# Side-chain swaps in a nanobody against a DUF3227 protein

The target is a DUF3227 domain-containing protein from a Candidatus Bathyarchaeota archaeon.

Target sequence: MREIEVLKIMSQNILETLEMYASRDRQLFVKVVRRGLNETLGSAAAETLIYYLGGNEALHDPSIIVDKFRAVLGIGADTIFKHIIREMEKLKIIHFDE

Starting nanobody, numbered sequentially along the chain: DVQLVESGGGLVQPGGSLRLSCAASGRTSSVNIMGWFRQAPGKEREFIGAINVADGITYYAVSEKGRFTISRDNSKNTLYLQMNSLRPEDTAVYYCAAFAFGSGSGGFGTLDYWGQGTLVTVSS

All structures and binding outcomes here are computed predictions, not measurements.

## D112E

Q: The binder's Asp112, in CDR3, has no steady contact with the target. If we make D112E, do we lose affinity?

A: No, predicted affinity is kept, but without a gain the starting design remains the running best. The longer Glu112 grazes target Leu41, Ala44 and Ala45, which offer its charge no partner.

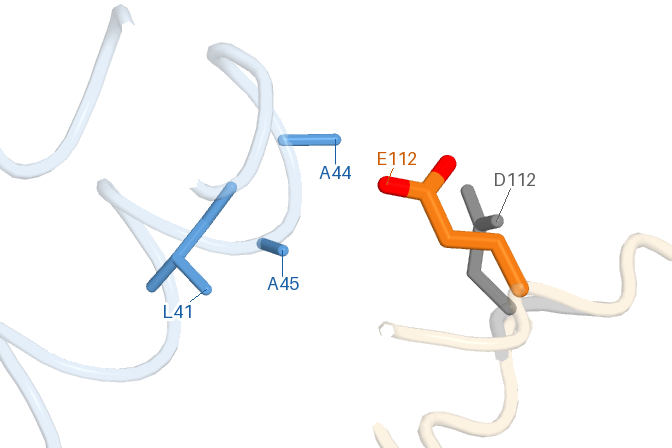
D112E with the old side chain in gray, the new one in orange, and target Leu41, Ala44 and Ala45 in blue. Throughout, dashed lines are the polar contacts of just the one model drawn; a bond that most other predictions lack is treated as absent in the text.

## F101V/G109K

Q: In CDR3, Phe101 rests against target Leu41, Ala45, Val72 and Leu73, while Gly109 brushes Leu41. Is F101V/G109K predicted to improve on the running best?

A: No, it is a step backward, with no reliable bound pose. Valine may underfill the hydrophobic patch, or lysine may crowd it; this variant cannot separate the two.

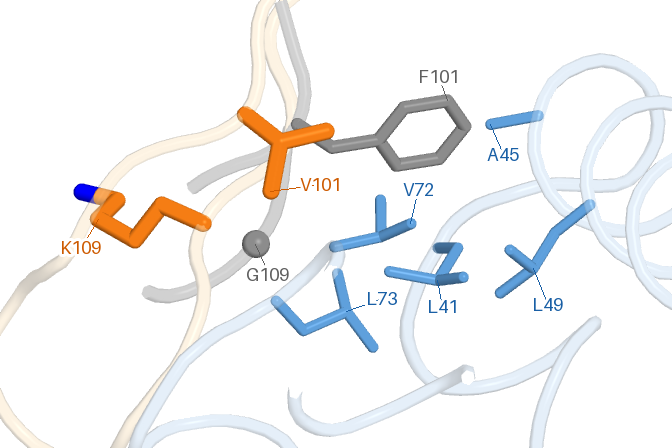
F101V/G109K laid onto the earlier pose, with target Leu41, Ala45, Leu49, Val72 and Leu73.

## I33M/F108V

Q: Ile33 in CDR1 lies against target Thr48 and Tyr52, and Phe108 in CDR3 makes no lasting contact. Is I33M/F108V worth pursuing for binding?

A: Yes, it is predicted to bind better and becomes the running best. Met33 keeps the same partners, while Val108 settles against target Gly76 and Thr79. A compact side chain may fit that helical surface better than a ring, though either swap could account for the gain.

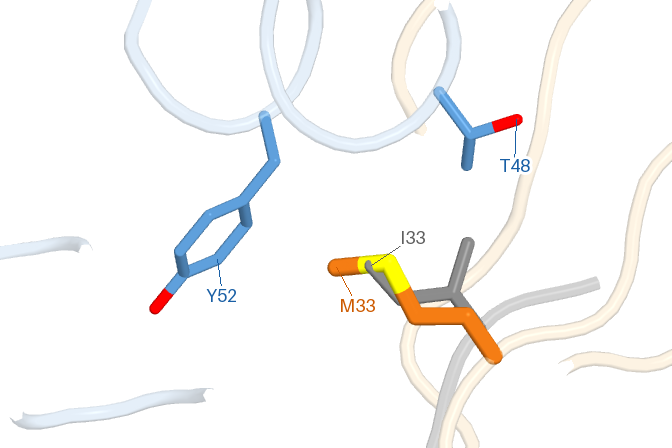
I33M with target Thr48 and Tyr52.

## M33I/F101L

Q: Binder Met33 touches target Thr48 and Tyr52, and binder Phe101 now sits among target Ala45, Leu49, Val72 and Leu73. If we make M33I/F101L, do we lose affinity?

A: Yes, predicted affinity falls steeply, and no dependable pose emerges. Since the starting design accommodates Ile33, losing the aromatic ring is the likelier cause, but neither swap is tested alone.

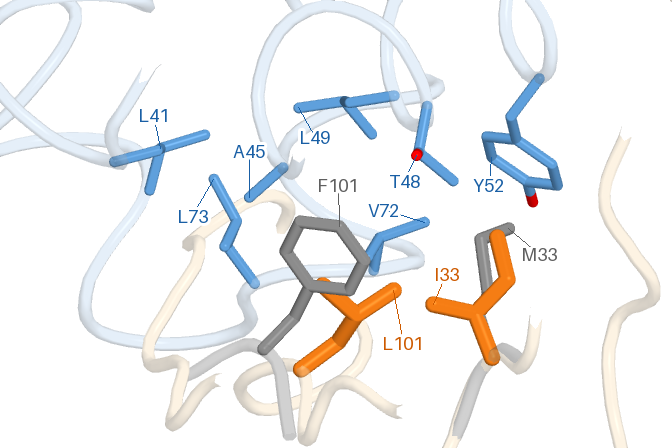
M33I/F101L laid onto the earlier pose, near target Ala45, Thr48, Leu49, Tyr52, Val72 and Leu73.

## G109T

Q: Gly109 in CDR3 lightly touches target Thr40, Leu41 and Leu73. Would you expect G109T to improve on the running best?

A: No, the prediction is a large step backward, with the binder's placement uncertain. There may be no room for a side chain here, or the loop may need a backbone shape that only glycine adopts easily.

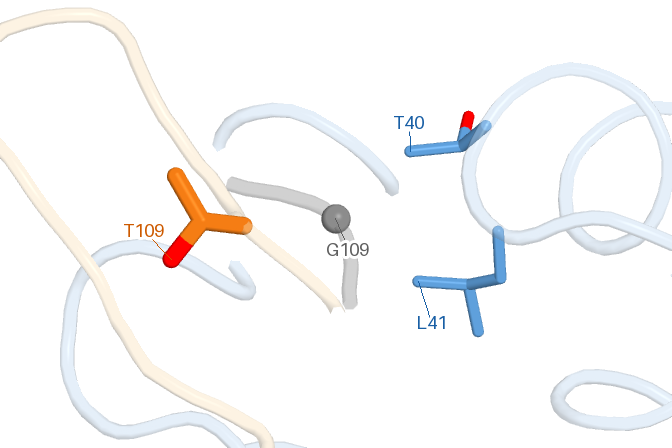
G109T with target Thr40 and Leu41.

## A50Q

Q: Ala50 in CDR2 just reaches target Thr48. Is A50Q worth pursuing for binding?

A: No, it is predicted to bind far worse and finds no convincing pose. Glutamine is longer and more polar than alanine, and probably cannot fit beside the target helix with its amide satisfied.

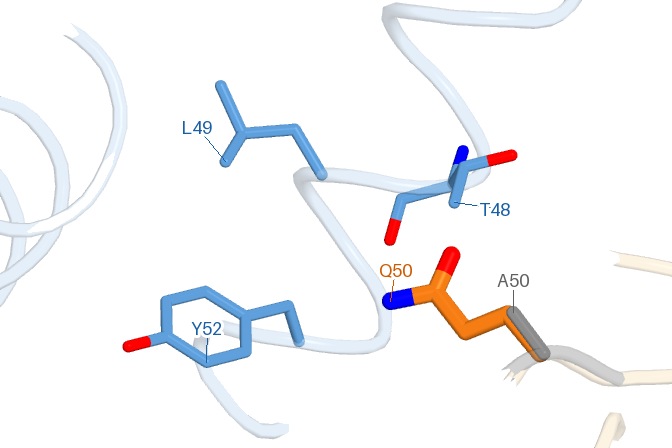
A50Q laid onto the earlier pose, with target Thr48, Leu49 and Tyr52.

## F101L/G109R

Q: Binder Phe101 contacts target Ala45, Leu49, Val72 and Leu73, while binder Gly109 skims target Thr40, Leu41 and Leu73. Does F101L/G109R cost us affinity?

A: Yes, computed affinity drops sharply, leaving no trustworthy contacts to read. The variant both shrinks a hydrophobic side chain and brings a bulky charge toward the target's leucines, and either could be responsible.

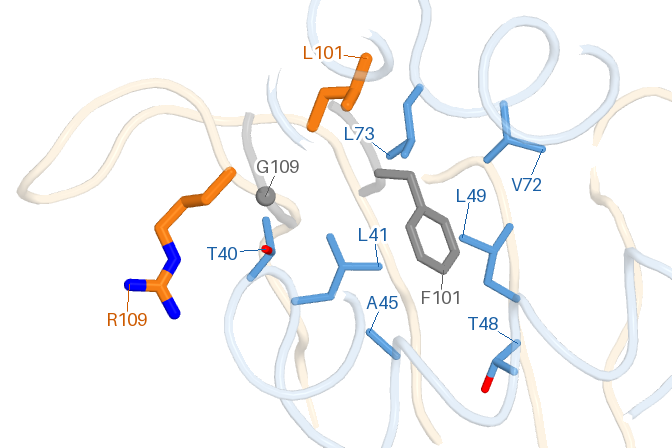
F101L/G109R laid onto the earlier pose, near target Thr40, Leu41, Ala45, Leu49, Val72 and Leu73.

## T110V

Q: Thr110 in CDR3 leans on target Leu41. Is T110V predicted to be an improvement on the running best?

A: Yes, an improvement, and it is carried forward with I33M/F108V. Val110 keeps target Leu41 and adds Ala45. Valine has nearly the shape of threonine, with a methyl in place of the hydroxyl, which likely suits these nonpolar neighbours.

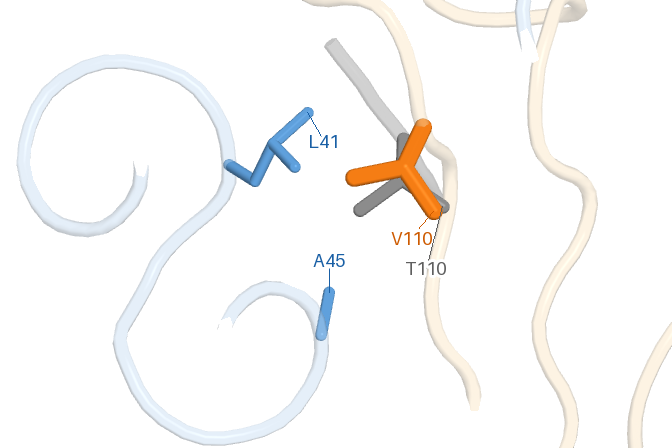
T110V with target Leu41 and Ala45.

## F101Y/G109E

Q: Binder Phe101 still meets target Ala45, Leu49, Val72 and Leu73, and binder Gly109 grazes target Leu41 and Leu73. Is F101Y/G109E worth pursuing?

A: No, modelled binding is much worse, and the pose is unresolved. Burying a hydroxyl or a carboxylate against hydrocarbon is costly, although losing the glycine might be enough by itself.

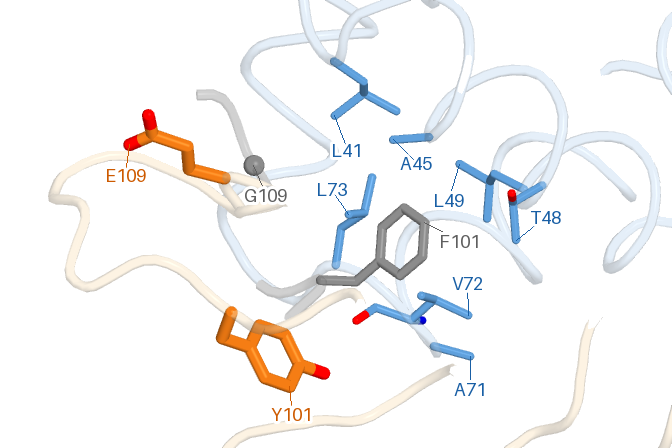
F101Y/G109E laid onto the earlier pose, near target Leu41, Ala45, Leu49, Val72 and Leu73.

## D112E alongside Val110

Q: In the running best, Asp112 of CDR3 still lacks a steady target partner. If we make D112E now, do we lose affinity?

A: No, predicted affinity is about the same, and Asp112 stays. Glu112 again only brushes target Leu41, Ala44 and Ala45, so extra reach seems to add little without matching chemistry.

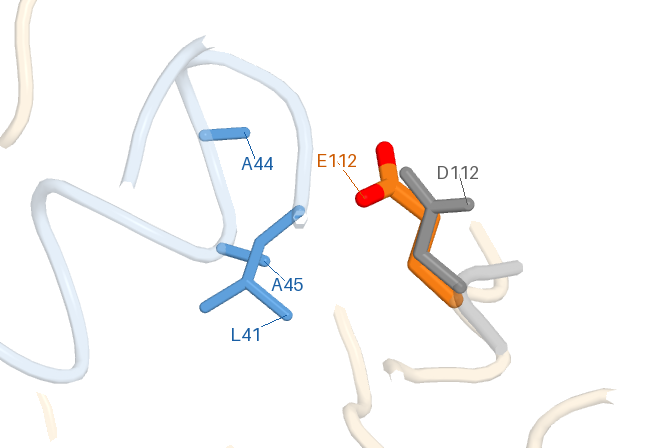
D112E with target Leu41, Ala44 and Ala45.

## G109M

Q: Binder Gly109 makes only glancing contact with target Leu41 and Leu73. Is G109M predicted to improve on the running best?

A: No, it is a long step backward, without a credible pose. Methionine should suit leucines chemically, yet it fares as poorly as threonine. That points to space or backbone shape as the constraint.

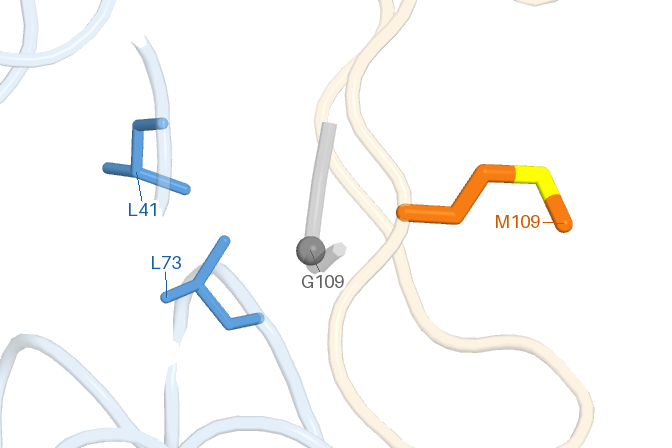
G109M with target Leu41 and Leu73.

## F99N

Q: Phe99 in CDR3 covers target Ala44, Ala45 and Thr48. Is F99N worth pursuing for binding?

A: No, it is expected to bind far worse, and the binder cannot be placed reliably. These small target residues probably leave a flat surface that a broad ring can cover and a short, polar asparagine cannot.

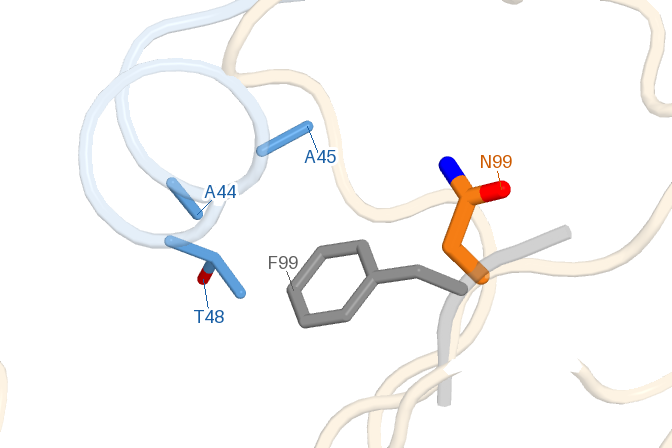
F99N laid onto the earlier pose, with target Ala44, Ala45 and Thr48.

## F101L/G109M

Q: In CDR3, Phe101 nestles among target Ala45, Leu49, Val72 and Leu73, with Gly109 skimming Leu41 and Leu73. If we make F101L/G109M, do we lose affinity?

A: Yes, predicted affinity falls a long way, with no settled pose. G109M alone already does comparable harm, so we learn little about leucine at position 101.

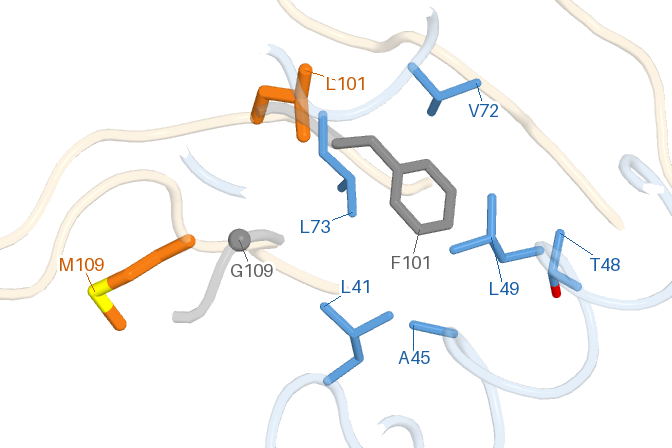
F101L/G109M laid onto the earlier pose, near target Leu41, Ala45, Leu49, Val72 and Leu73.

## N52I

Q: Asn52 in CDR2 makes slight contact with the target's Tyr52. Would you expect N52I to improve on the running best?

A: No, the two are predicted to be roughly equal, so Asn52 stays. Ile52 presses against target Tyr52, and binder Tyr59 gains a hydrogen bond to the backbone of target Thr48. Binder Met33 trades target Thr48 for Val72, and these shifts may simply balance out.

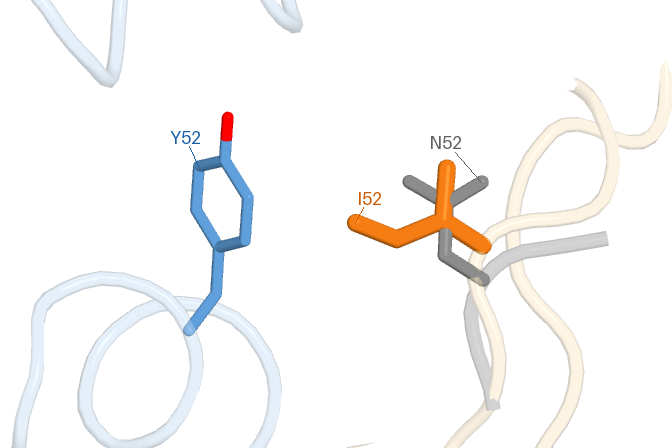
N52I with target Tyr52.

## F101P

Q: The ring of binder Phe101 spans target Ala45, Leu49, Val72 and Leu73. Is F101P worth pursuing for binding?

A: No, computed binding is much weaker, and no clear pose remains. Here position 101 changes alone. Proline has little reach and restricts the backbone, so it may both empty the patch and distort CDR3.

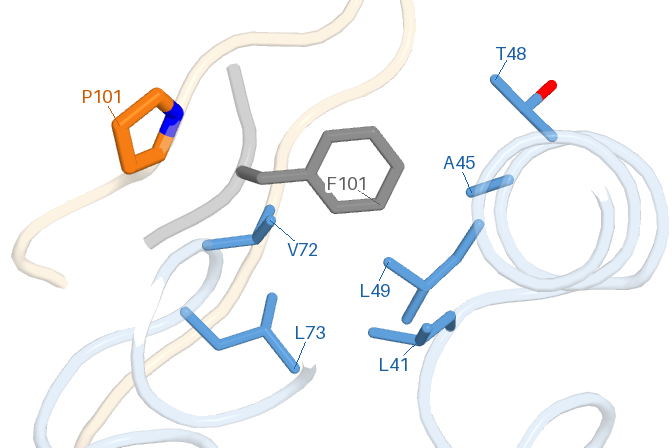
F101P laid onto the earlier pose, near target Ala45, Leu49, Val72 and Leu73.

## T58P

Q: Thr58 in CDR2 has no consistent contact with the target. If we make T58P, do we lose affinity?

A: No, we gain predicted affinity, and T58P joins the running best. Pro58 has no steady target contact either, but its neighbours change. Binder Asn52 now packs against target Tyr52 and hydrogen-bonds to it. Binder Tyr59 hydrogen-bonds to the backbone of target Thr48, while binder Met33 loses its contact with that threonine.

Proline may stiffen CDR2 in a favorable shape. The Tyr59 bond also appears with N52I, without a gain, so it is unlikely to be the whole explanation.

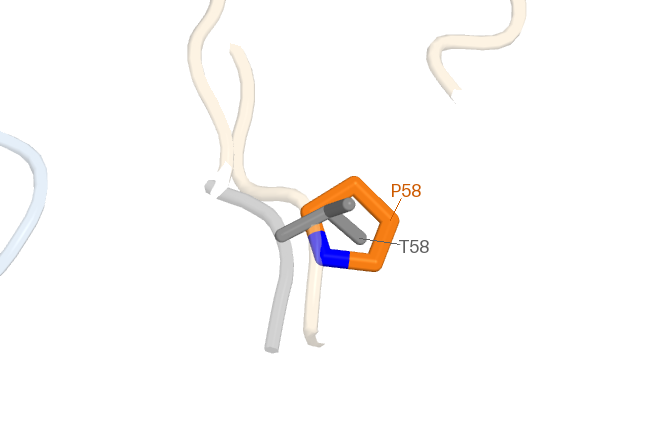
T58P, with no target residue near enough to be drawn.

## N52W

Q: Binder Asn52 now sits against target Tyr52 and shares a hydrogen bond with it. Is N52W predicted to improve on the running best?

A: No, it is a step backward. Trp52 contacts target Tyr52 and Val72 but lacks the hydrogen bond, and binder Tyr59 no longer packs against target Thr48. The missing bond and the added bulk may both matter; the neutral N52I swap is smaller and is made before that bond exists.

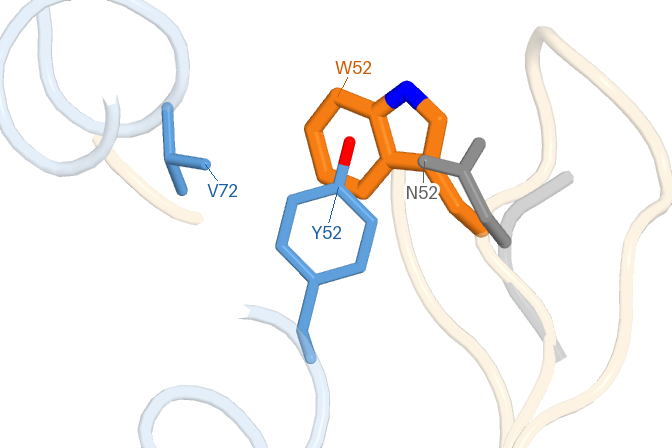
N52W with target Tyr52 and Val72.

## Y59I

Q: Tyr59 in CDR2 lies against target Thr48, Tyr51 and Tyr52 and hydrogen-bonds to the Thr48 backbone. Is Y59I worth pursuing for binding?

A: No, it is predicted to bind worse. Ile59 keeps both target tyrosines but loses its hold on Thr48, having neither the reach nor the hydroxyl. Binder Met33 regains contact with that threonine, apparently without making up the loss.

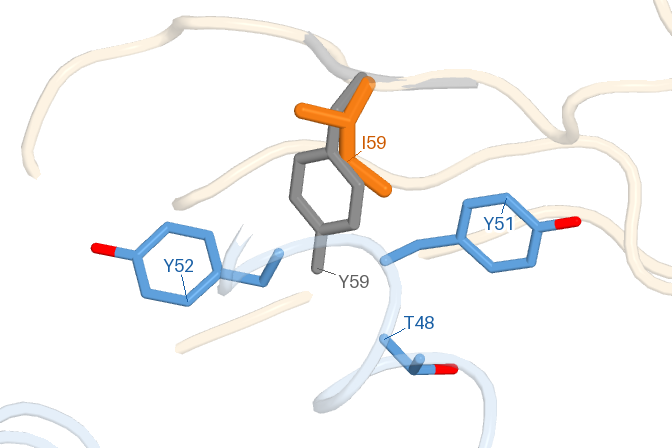
Y59I with target Thr48, Tyr51 and Tyr52.

## What this target wants from a binder

The overall best design carries I33M/T58P/F108V/T110V. It is predicted to bind far better than the start, with moderate confidence in the modelled interface.

Final sequence: DVQLVESGGGLVQPGGSLRLSCAASGRTSSVNMMGWFRQAPGKEREFIGAINVADGIPYYAVSEKGRFTISRDNSKNTLYLQMNSLRPEDTAVYYCAAFAFGSGSGGVGVLDYWGQGTLVTVSS

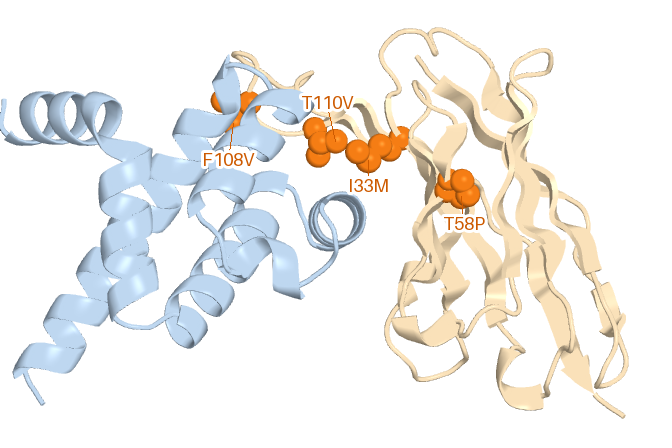
The final complex, with the target in pale blue, the binder in pale orange and side chains that differ from the start as orange spheres.

The predictions favor a largely hydrophobic CDR3 against the target's helices. Binder Phe99 covers target Ala44, Ala45 and Thr48, and binder Phe101 bridges target Ala45, Leu49, Val72 and Leu73. A small nonpolar valine at 110 suits target Leu41 and Ala45. Binder Val108, on target Gly76 and Thr79, and binder Met33, on target Tyr52 and Val72, are supported only as a pair.

In CDR2, the predictions favor side chains that both pack and hydrogen-bond, Asn52 and Tyr59, with Pro58 probably positioning them. The framework contributes too, though it goes untested: Phe37 and Trp114 meet target Ala44, while Phe47, Ala61 and Val62 gather around target Tyr51.

The predictions argue against replacing the binder's Gly109, giving up the rings at 59, 99 or 101, or adding the bulk of glutamine at 50 or tryptophan at 52. Lengthening the acid at 112 brings no expected benefit.